# Substitutions in a nanobody designed against lumazine synthase

The target was 6,7-dimethyl-8-ribityllumazine synthase from Gammaproteobacteria.

Target sequence: MAIRELAPRRPGRGIRIGIAAAEFNRFITDQLLEGALDALRRAGVDDDAITLAWVPGAYELPLAADRLLAAGCDGVVTLGAVIRGGTPHFDYVAGECASGCMRVGLDHGKPVVFGVLTTDTIEQALERAAVDEGNKGYDVTNGLLQMIALVDELTPGEGGNE

Starting nanobody (each chain numbered sequentially): QVQLVESGGGLVQAGGSLRLSCAASGRTSIILALAWFRQAPGKEREFVAAVTLSGYTKYADSVKGRFTISRDNAKNTVFLQMNSLKPEDTAVYYCAASEYSRGLSSEEEYAYWGQGTQVTVSS

All structures and binding outcomes here come from computed predictions, not from measurement.

## Variant 1

Changing the binder's Ser54 to Arg and Arg102 to Leu made it a far poorer predicted binder than the starting design. Ser54, in CDR2, had hydrogen bonded to the target's Glu34. Arg102, in CDR3, had lain against the target's Asp38, Asp132 and Tyr138 and hydrogen bonded to its Val131, with backbone bonds to its Asp38 and Arg42. The variant could not be placed reliably. Crowding at 54 or the loss of a positive charge among acidic residues could each explain this, and both substitutions were dropped.

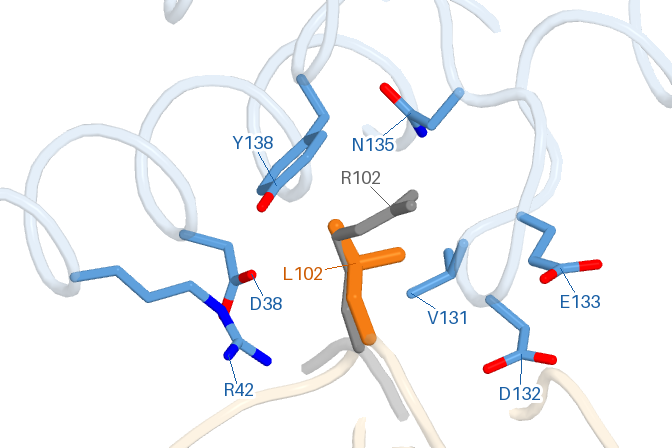
Arg102 to Leu near the target's Asp38, Asp132 and Tyr138, with the old side chain gray, the new one orange and target residues blue. Only one of the repeated predictions is pictured each time, with dashes for its possible hydrogen bonds; some don't hold up in repeat predictions, and the text doesn't count them.

## Variant 2

With Ile30 changed to Ser, the nanobody was predicted to bind about as well as the starting design. This CDR1 residue hydrogen bonded to the target's Arg41 through its backbone both before and after, which probably explains why the side chain mattered little. Ile30 stayed.

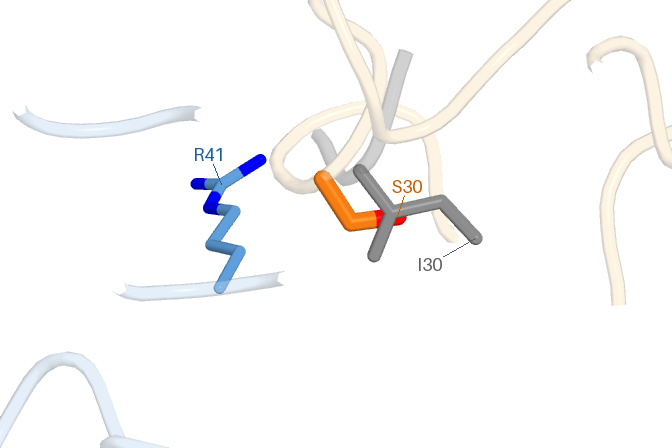
Ile30 to Ser beside the target's Arg41.

## Variant 3

The variant combining Tyr56 to Lys and Ser101 to Thr fell far short of the starting design in predicted binding. Tyr56, in CDR2, had rested on the target's Ala130, Val131 and Asp132 loop. Ser101, in CDR3, had sat against the target's helical Glu34 and hydrogen bonded to its Asp38. No dependable complex emerged. Lysine lacks a flat ring and threonine adds a methyl group where space may be tight, so either could have been responsible. Neither was kept.

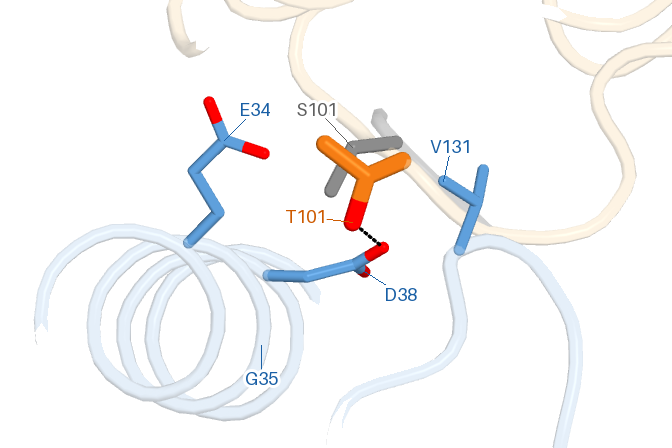
Ser101 to Thr among the target's Glu34, Gly35, Asp38 and Val131.

## Variant 4

Judged against the starting design, Glu99 to Lys improved predicted binding. Both residues made the same backbone hydrogen bond from CDR3 to the target's Arg41, so the contacts did not explain the gain. A longer-range attraction to the largely acidic site is possible, although the nearest partner was itself positive. Lys99 was carried forward in the best design so far.

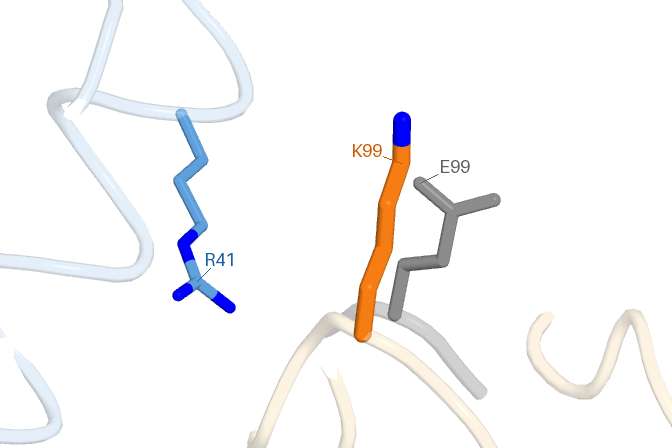
Glu99 to Lys beside the target's Arg41.

## Variant 5

The Arg102 to Tyr variant was predicted to engage the target less strongly than the best design so far. Tyrosine kept the backbone bonds to the target's Asp38 and Arg42 and still lay against its Asp132 and Tyr138. It gave up packing against the target's Asp38, reached Glu133, and hydrogen bonded to the backbone of Gly134 instead of Val131. A neutral ring evidently fitted, but arginine's charge probably suited these acidic surroundings better. Arg102 stayed.

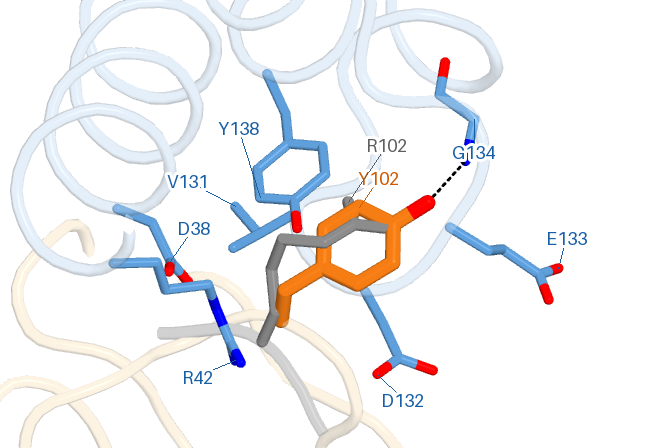
Arg102 to Tyr among the target's Asp38, Asp132, Glu133, Gly134 and Tyr138.

## Variant 6

Relative to the best design so far, Ser54 to Lys with Leu104 to Lys made a much poorer predicted binder. Ser54 had touched the target's Asp30 and hydrogen bonded to its Glu34, while Leu104, in CDR3, had held its Asp132 through packing and a backbone bond. The model found no convincing placement, and the pair was discarded. Both lysines were introduced near acidic residues, suggesting that opposite charge alone could not replace a close fit.

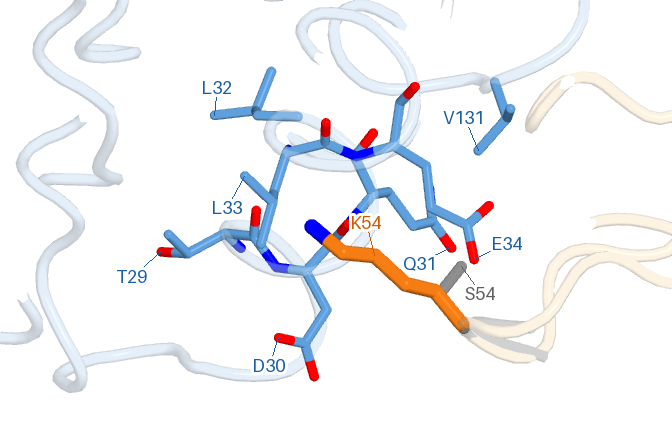
Ser54 to Lys near the target's Asp30, Gln31 and Glu34, with the variant laid onto the earlier design's pose.

## Variant 7

When Ile30 to Ser was tried again, now alongside Lys99, predicted binding ended up much like that of the best design so far. The backbone bond to the target's Arg41 again survived the smaller, polar side chain. Ile30 was retained.

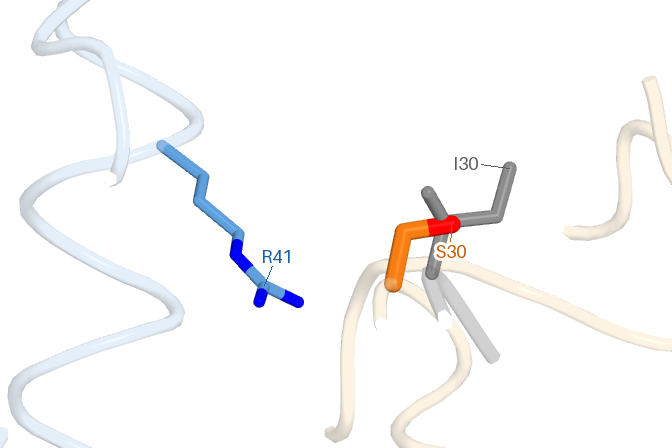
Ile30 to Ser with the target's Arg41.

## Variant 8

Tyr100 to Glu left the nanobody far behind the best design so far in predicted binding. The CDR3 tyrosine had lain against the target's Asp38, Arg41 and Arg42, and without it the binding position became uncertain. Glutamate might seem a natural partner for two arginines, but it removed a broad aromatic surface and put a negative charge near the target's Asp38. The ring was probably important, and Tyr100 stayed.

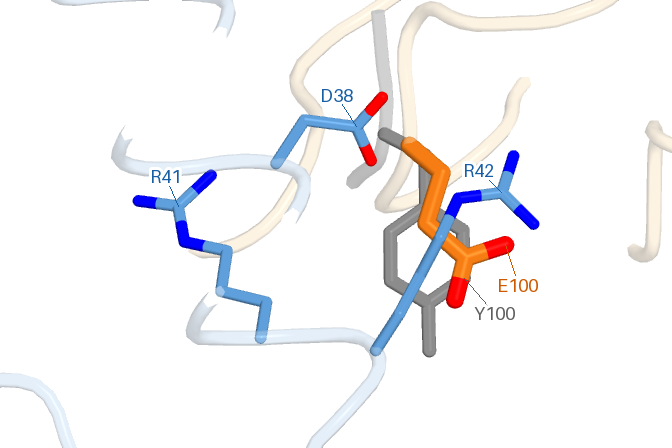
Tyr100 to Glu beside the target's Asp38, Arg41 and Arg42.

## Variant 9

Compared with the best design so far, Leu53 to Asn with Lys99 to Trp diminished predicted binding. Asn53, in CDR2, preserved the backbone bond to the target's Glu34. Trp99 preserved the one to its Arg41 and also leaned against that residue, but the binder's Arg102 lost its backbone bond to the target's Asp38. That loss, or the removal of lysine's charge, may have outweighed the added packing. The substitutions could not be judged separately, and neither was kept.

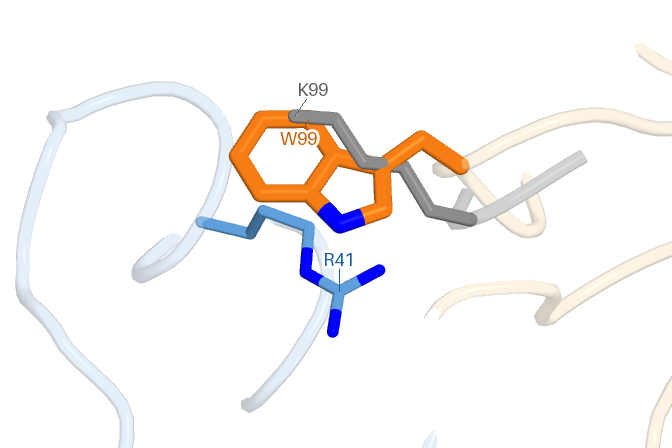
Lys99 to Trp beside the target's Arg41.

## Variant 10

The Tyr56 to Phe variant was predicted to engage the target about as strongly as the best design so far. Phenylalanine still covered the target's Ala130, Val131 and Asp132, losing only tyrosine's contact with its Gln31. The ring therefore seemed to matter more than the hydroxyl. Tyr56 remained.

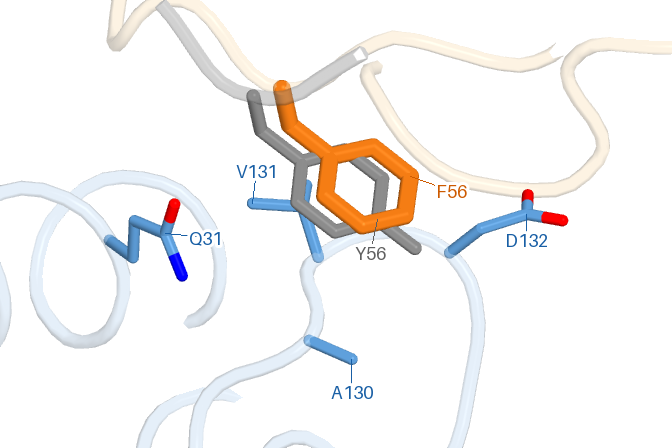
Tyr56 to Phe against the target's Gln31, Ala130, Val131 and Asp132.

## Variant 11

Relative to the best design so far, Thr52 to Gly with Glu107 to Ala made a far better predicted binder. Thr52, in CDR2, had hydrogen bonded to the target's Glu34, which glycine only grazed. Position 107, in CDR3, had no persistent target contact in either form. Elsewhere, the binder's Ser101 gained a hydrogen bond to the target's Glu34 and its Leu32 reached the target's Asp38, while its Tyr100 and Arg102 stopped packing against that aspartate.

Removing threonine may have let the loops settle differently around the helix, and removing glutamate may have eased repulsion from the acidic site. The credit belonged to the pair, and both were carried forward with Lys99.

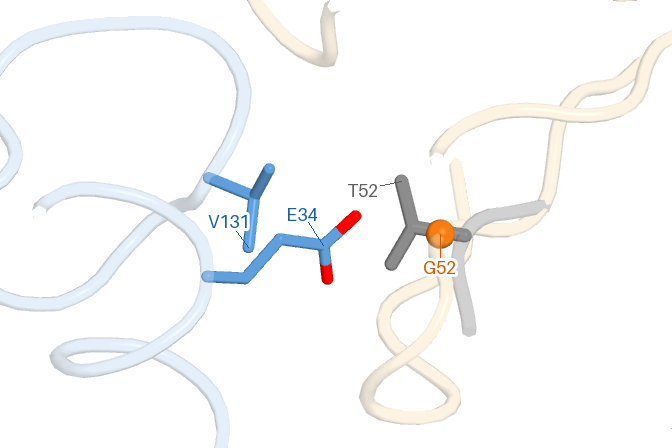
Thr52 to Gly near the target's Glu34 and Val131.

## Variant 12

With Leu53 changed to Phe, the nanobody ended up roughly level with the best design so far in predicted binding. The ring kept the backbone bond to the target's Glu34 and added packing against its Leu33, Glu34 and Leu37. There was apparently room for it, but more contact brought no clear benefit. Leu53 stayed.

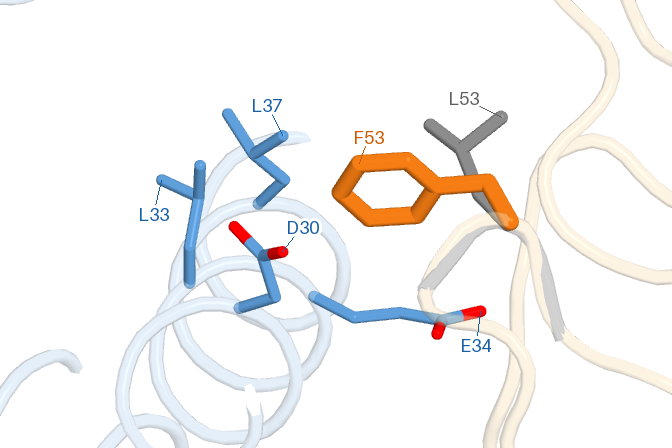
Leu53 to Phe beside the target's Leu33, Glu34 and Leu37.

## Variant 13

Arg102 to Tyr, repeated in the presence of Gly52 and Ala107, underperformed the best design so far in predicted binding. Arginine here made only a backbone bond to the target's Asp38 and a contact with its Tyr138. Tyrosine kept these, added bonds to the target's Arg42 and Gly134, and lay against its Asp132 and Glu133. A poorer result despite more contacts again pointed to the value of positive charge here, and Arg102 was retained.

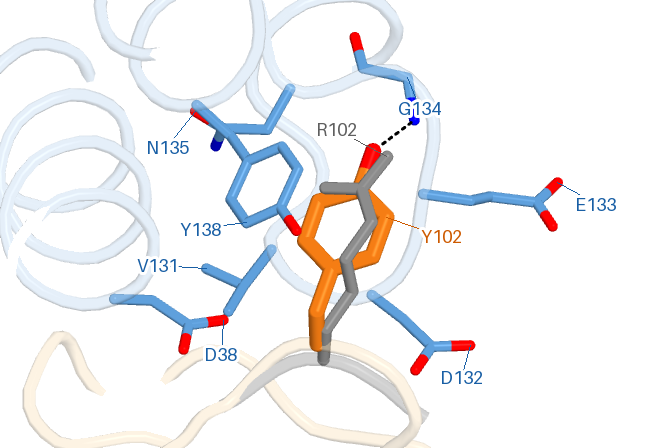
Arg102 to Tyr near the target's Asp38, Asp132, Glu133, Gly134 and Tyr138.

## Variant 14

Judged against the best design so far, Gly52 to Thr with Ser106 to Asn reduced predicted binding. Threonine recovered its hydrogen bond to the target's Glu34, and the earlier rearrangement reversed. The binder's Ser101 switched its bond from the target's Glu34 to Asp38, and Tyr100 and Arg102 replaced Leu32 in packing against that aspartate. Position 106, in CDR3, made no lasting target contact either way. This supported a role for Gly52 without isolating it, and both substitutions were dropped.

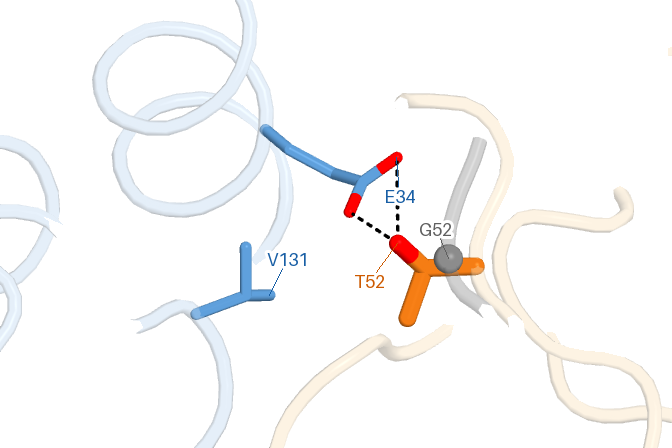
Gly52 to Thr near the target's Glu34 and Val131.

## Variant 15

The variant with Ile30 to Glu and Leu32 to Ile, both in CDR1, was predicted to engage the target much less strongly than the best design so far. Glu30 lost the backbone bond to the target's Arg41, as did the binder's Lys99. Ile32 still touched the target's Arg41 but no longer its Asp38, and the binder's Ser101 and Arg102 gained contacts with that aspartate. Either the new charge or isoleucine's branching near the backbone may have disturbed the hold on the arginine. Neither was kept.

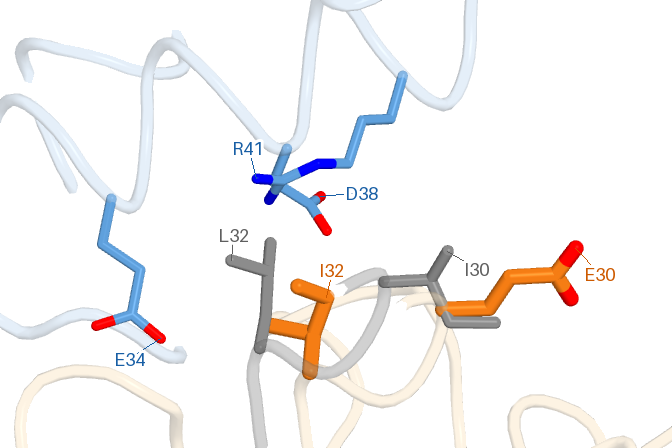
Leu32 to Ile and Ile30 to Glu near the target's Glu34, Asp38 and Arg41.

## Variant 16

Relative to the best design so far, Tyr56 to Ser with Leu104 to Tyr gave a far poorer predicted binder. Ser56 still touched the target's Gln31 and Val131 but not its Ala130 or Asp132. Tyr104 lay against the target's Val131 and Asp132 but lost leucine's backbone bond to the latter. The binder's Ser101 gained a bond to the target's Asp38. Both substitutions plausibly loosened the grip on the same target loop, and both were discarded.

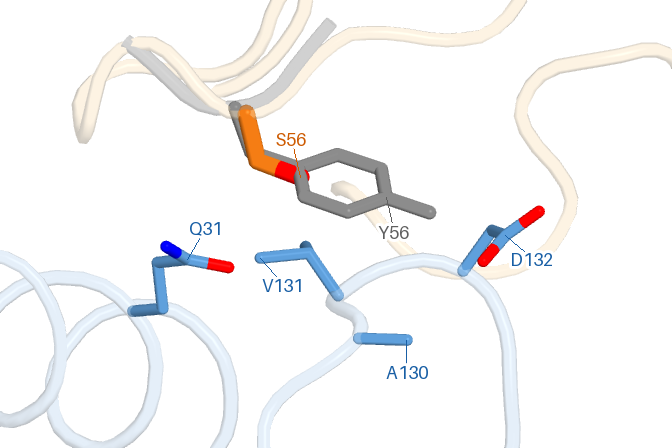
Tyr56 to Ser beside the target's Gln31, Ala130, Val131 and Asp132.

## Variant 17

With Ser101 changed to Asp, the nanobody ended up far weaker in predicted binding than the best design so far. Serine had nestled against the target's Glu34, hydrogen bonding to it and, through the backbone, to its Asp38. The variant had no trustworthy placement. Aspartate probably brought both repulsion and extra bulk between these acidic residues, so Ser101 stayed.

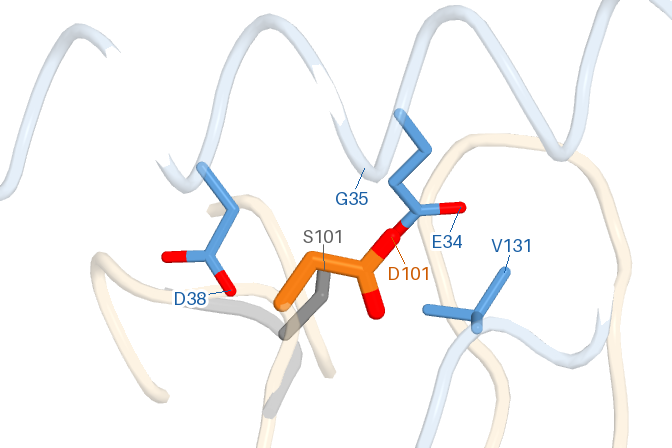
Ser101 to Asp among the target's Glu34, Gly35, Asp38 and Val131, with the variant laid onto the earlier design's pose.

## The final design

The best design overall was variant 11, carrying Thr52 to Gly, Glu99 to Lys and Glu107 to Ala. Its interface was modelled with confidence, and it was predicted to bind far better than the starting nanobody.

Final sequence: QVQLVESGGGLVQAGGSLRLSCAASGRTSIILALAWFRQAPGKEREFVAAVGLSGYTKYADSVKGRFTISRDNAKNTVFLQMNSLKPEDTAVYYCAASKYSRGLSSAEEYAYWGQGTQVTVSS

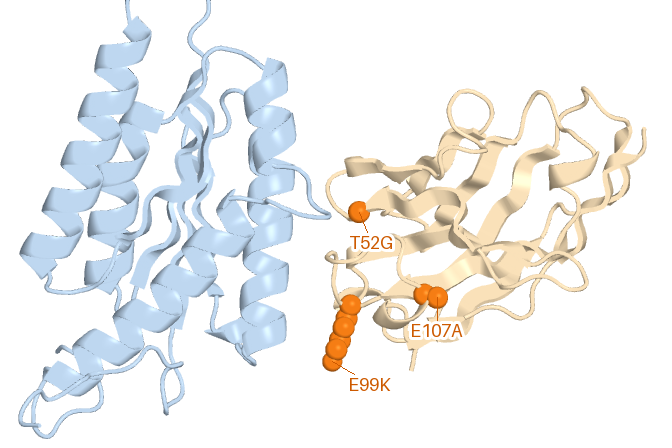
The whole final complex, with the target pale blue, the binder pale orange and side chains that differ from the start shown as orange spheres.

## What the target wants from a binder

Along the target's helix, the predictions favored small polar binder residues around Glu34, namely Ser54 and Ser101, with Gly52 nearby. They favored an aromatic Tyr100 against the target's Arg41 and Arg42, supported by the binder's Leu32, backbone bonds from positions 30 and 99, and a salt bridge from Glu109 to the target's Arg42. Arginine was preferred at 102 and lysine at 99.

On the target's Ala130 to Asp132 loop, the favored designs placed a ring at binder position 56, either Tyr or Phe. They held the target's Asp132 with a salt bridge from Lys58 and backbone bonds from Gly103 and Leu104, although Lys58, Gly103 and Glu109 were never varied. The binder tolerated Ser at 30 and Phe at 53 without predicted gain.

The predictions argued most directly against acidic residues at binder positions 100 and 101 and against Tyr at 102. Paired substitutions also cautioned against long basic side chains at 54, losing the ring at 56, replacing Leu104, and combining Glu30 with Ile32. Overall, they favored less negative charge on the binder, provided that its close-fitting side chains and backbone bonds were preserved.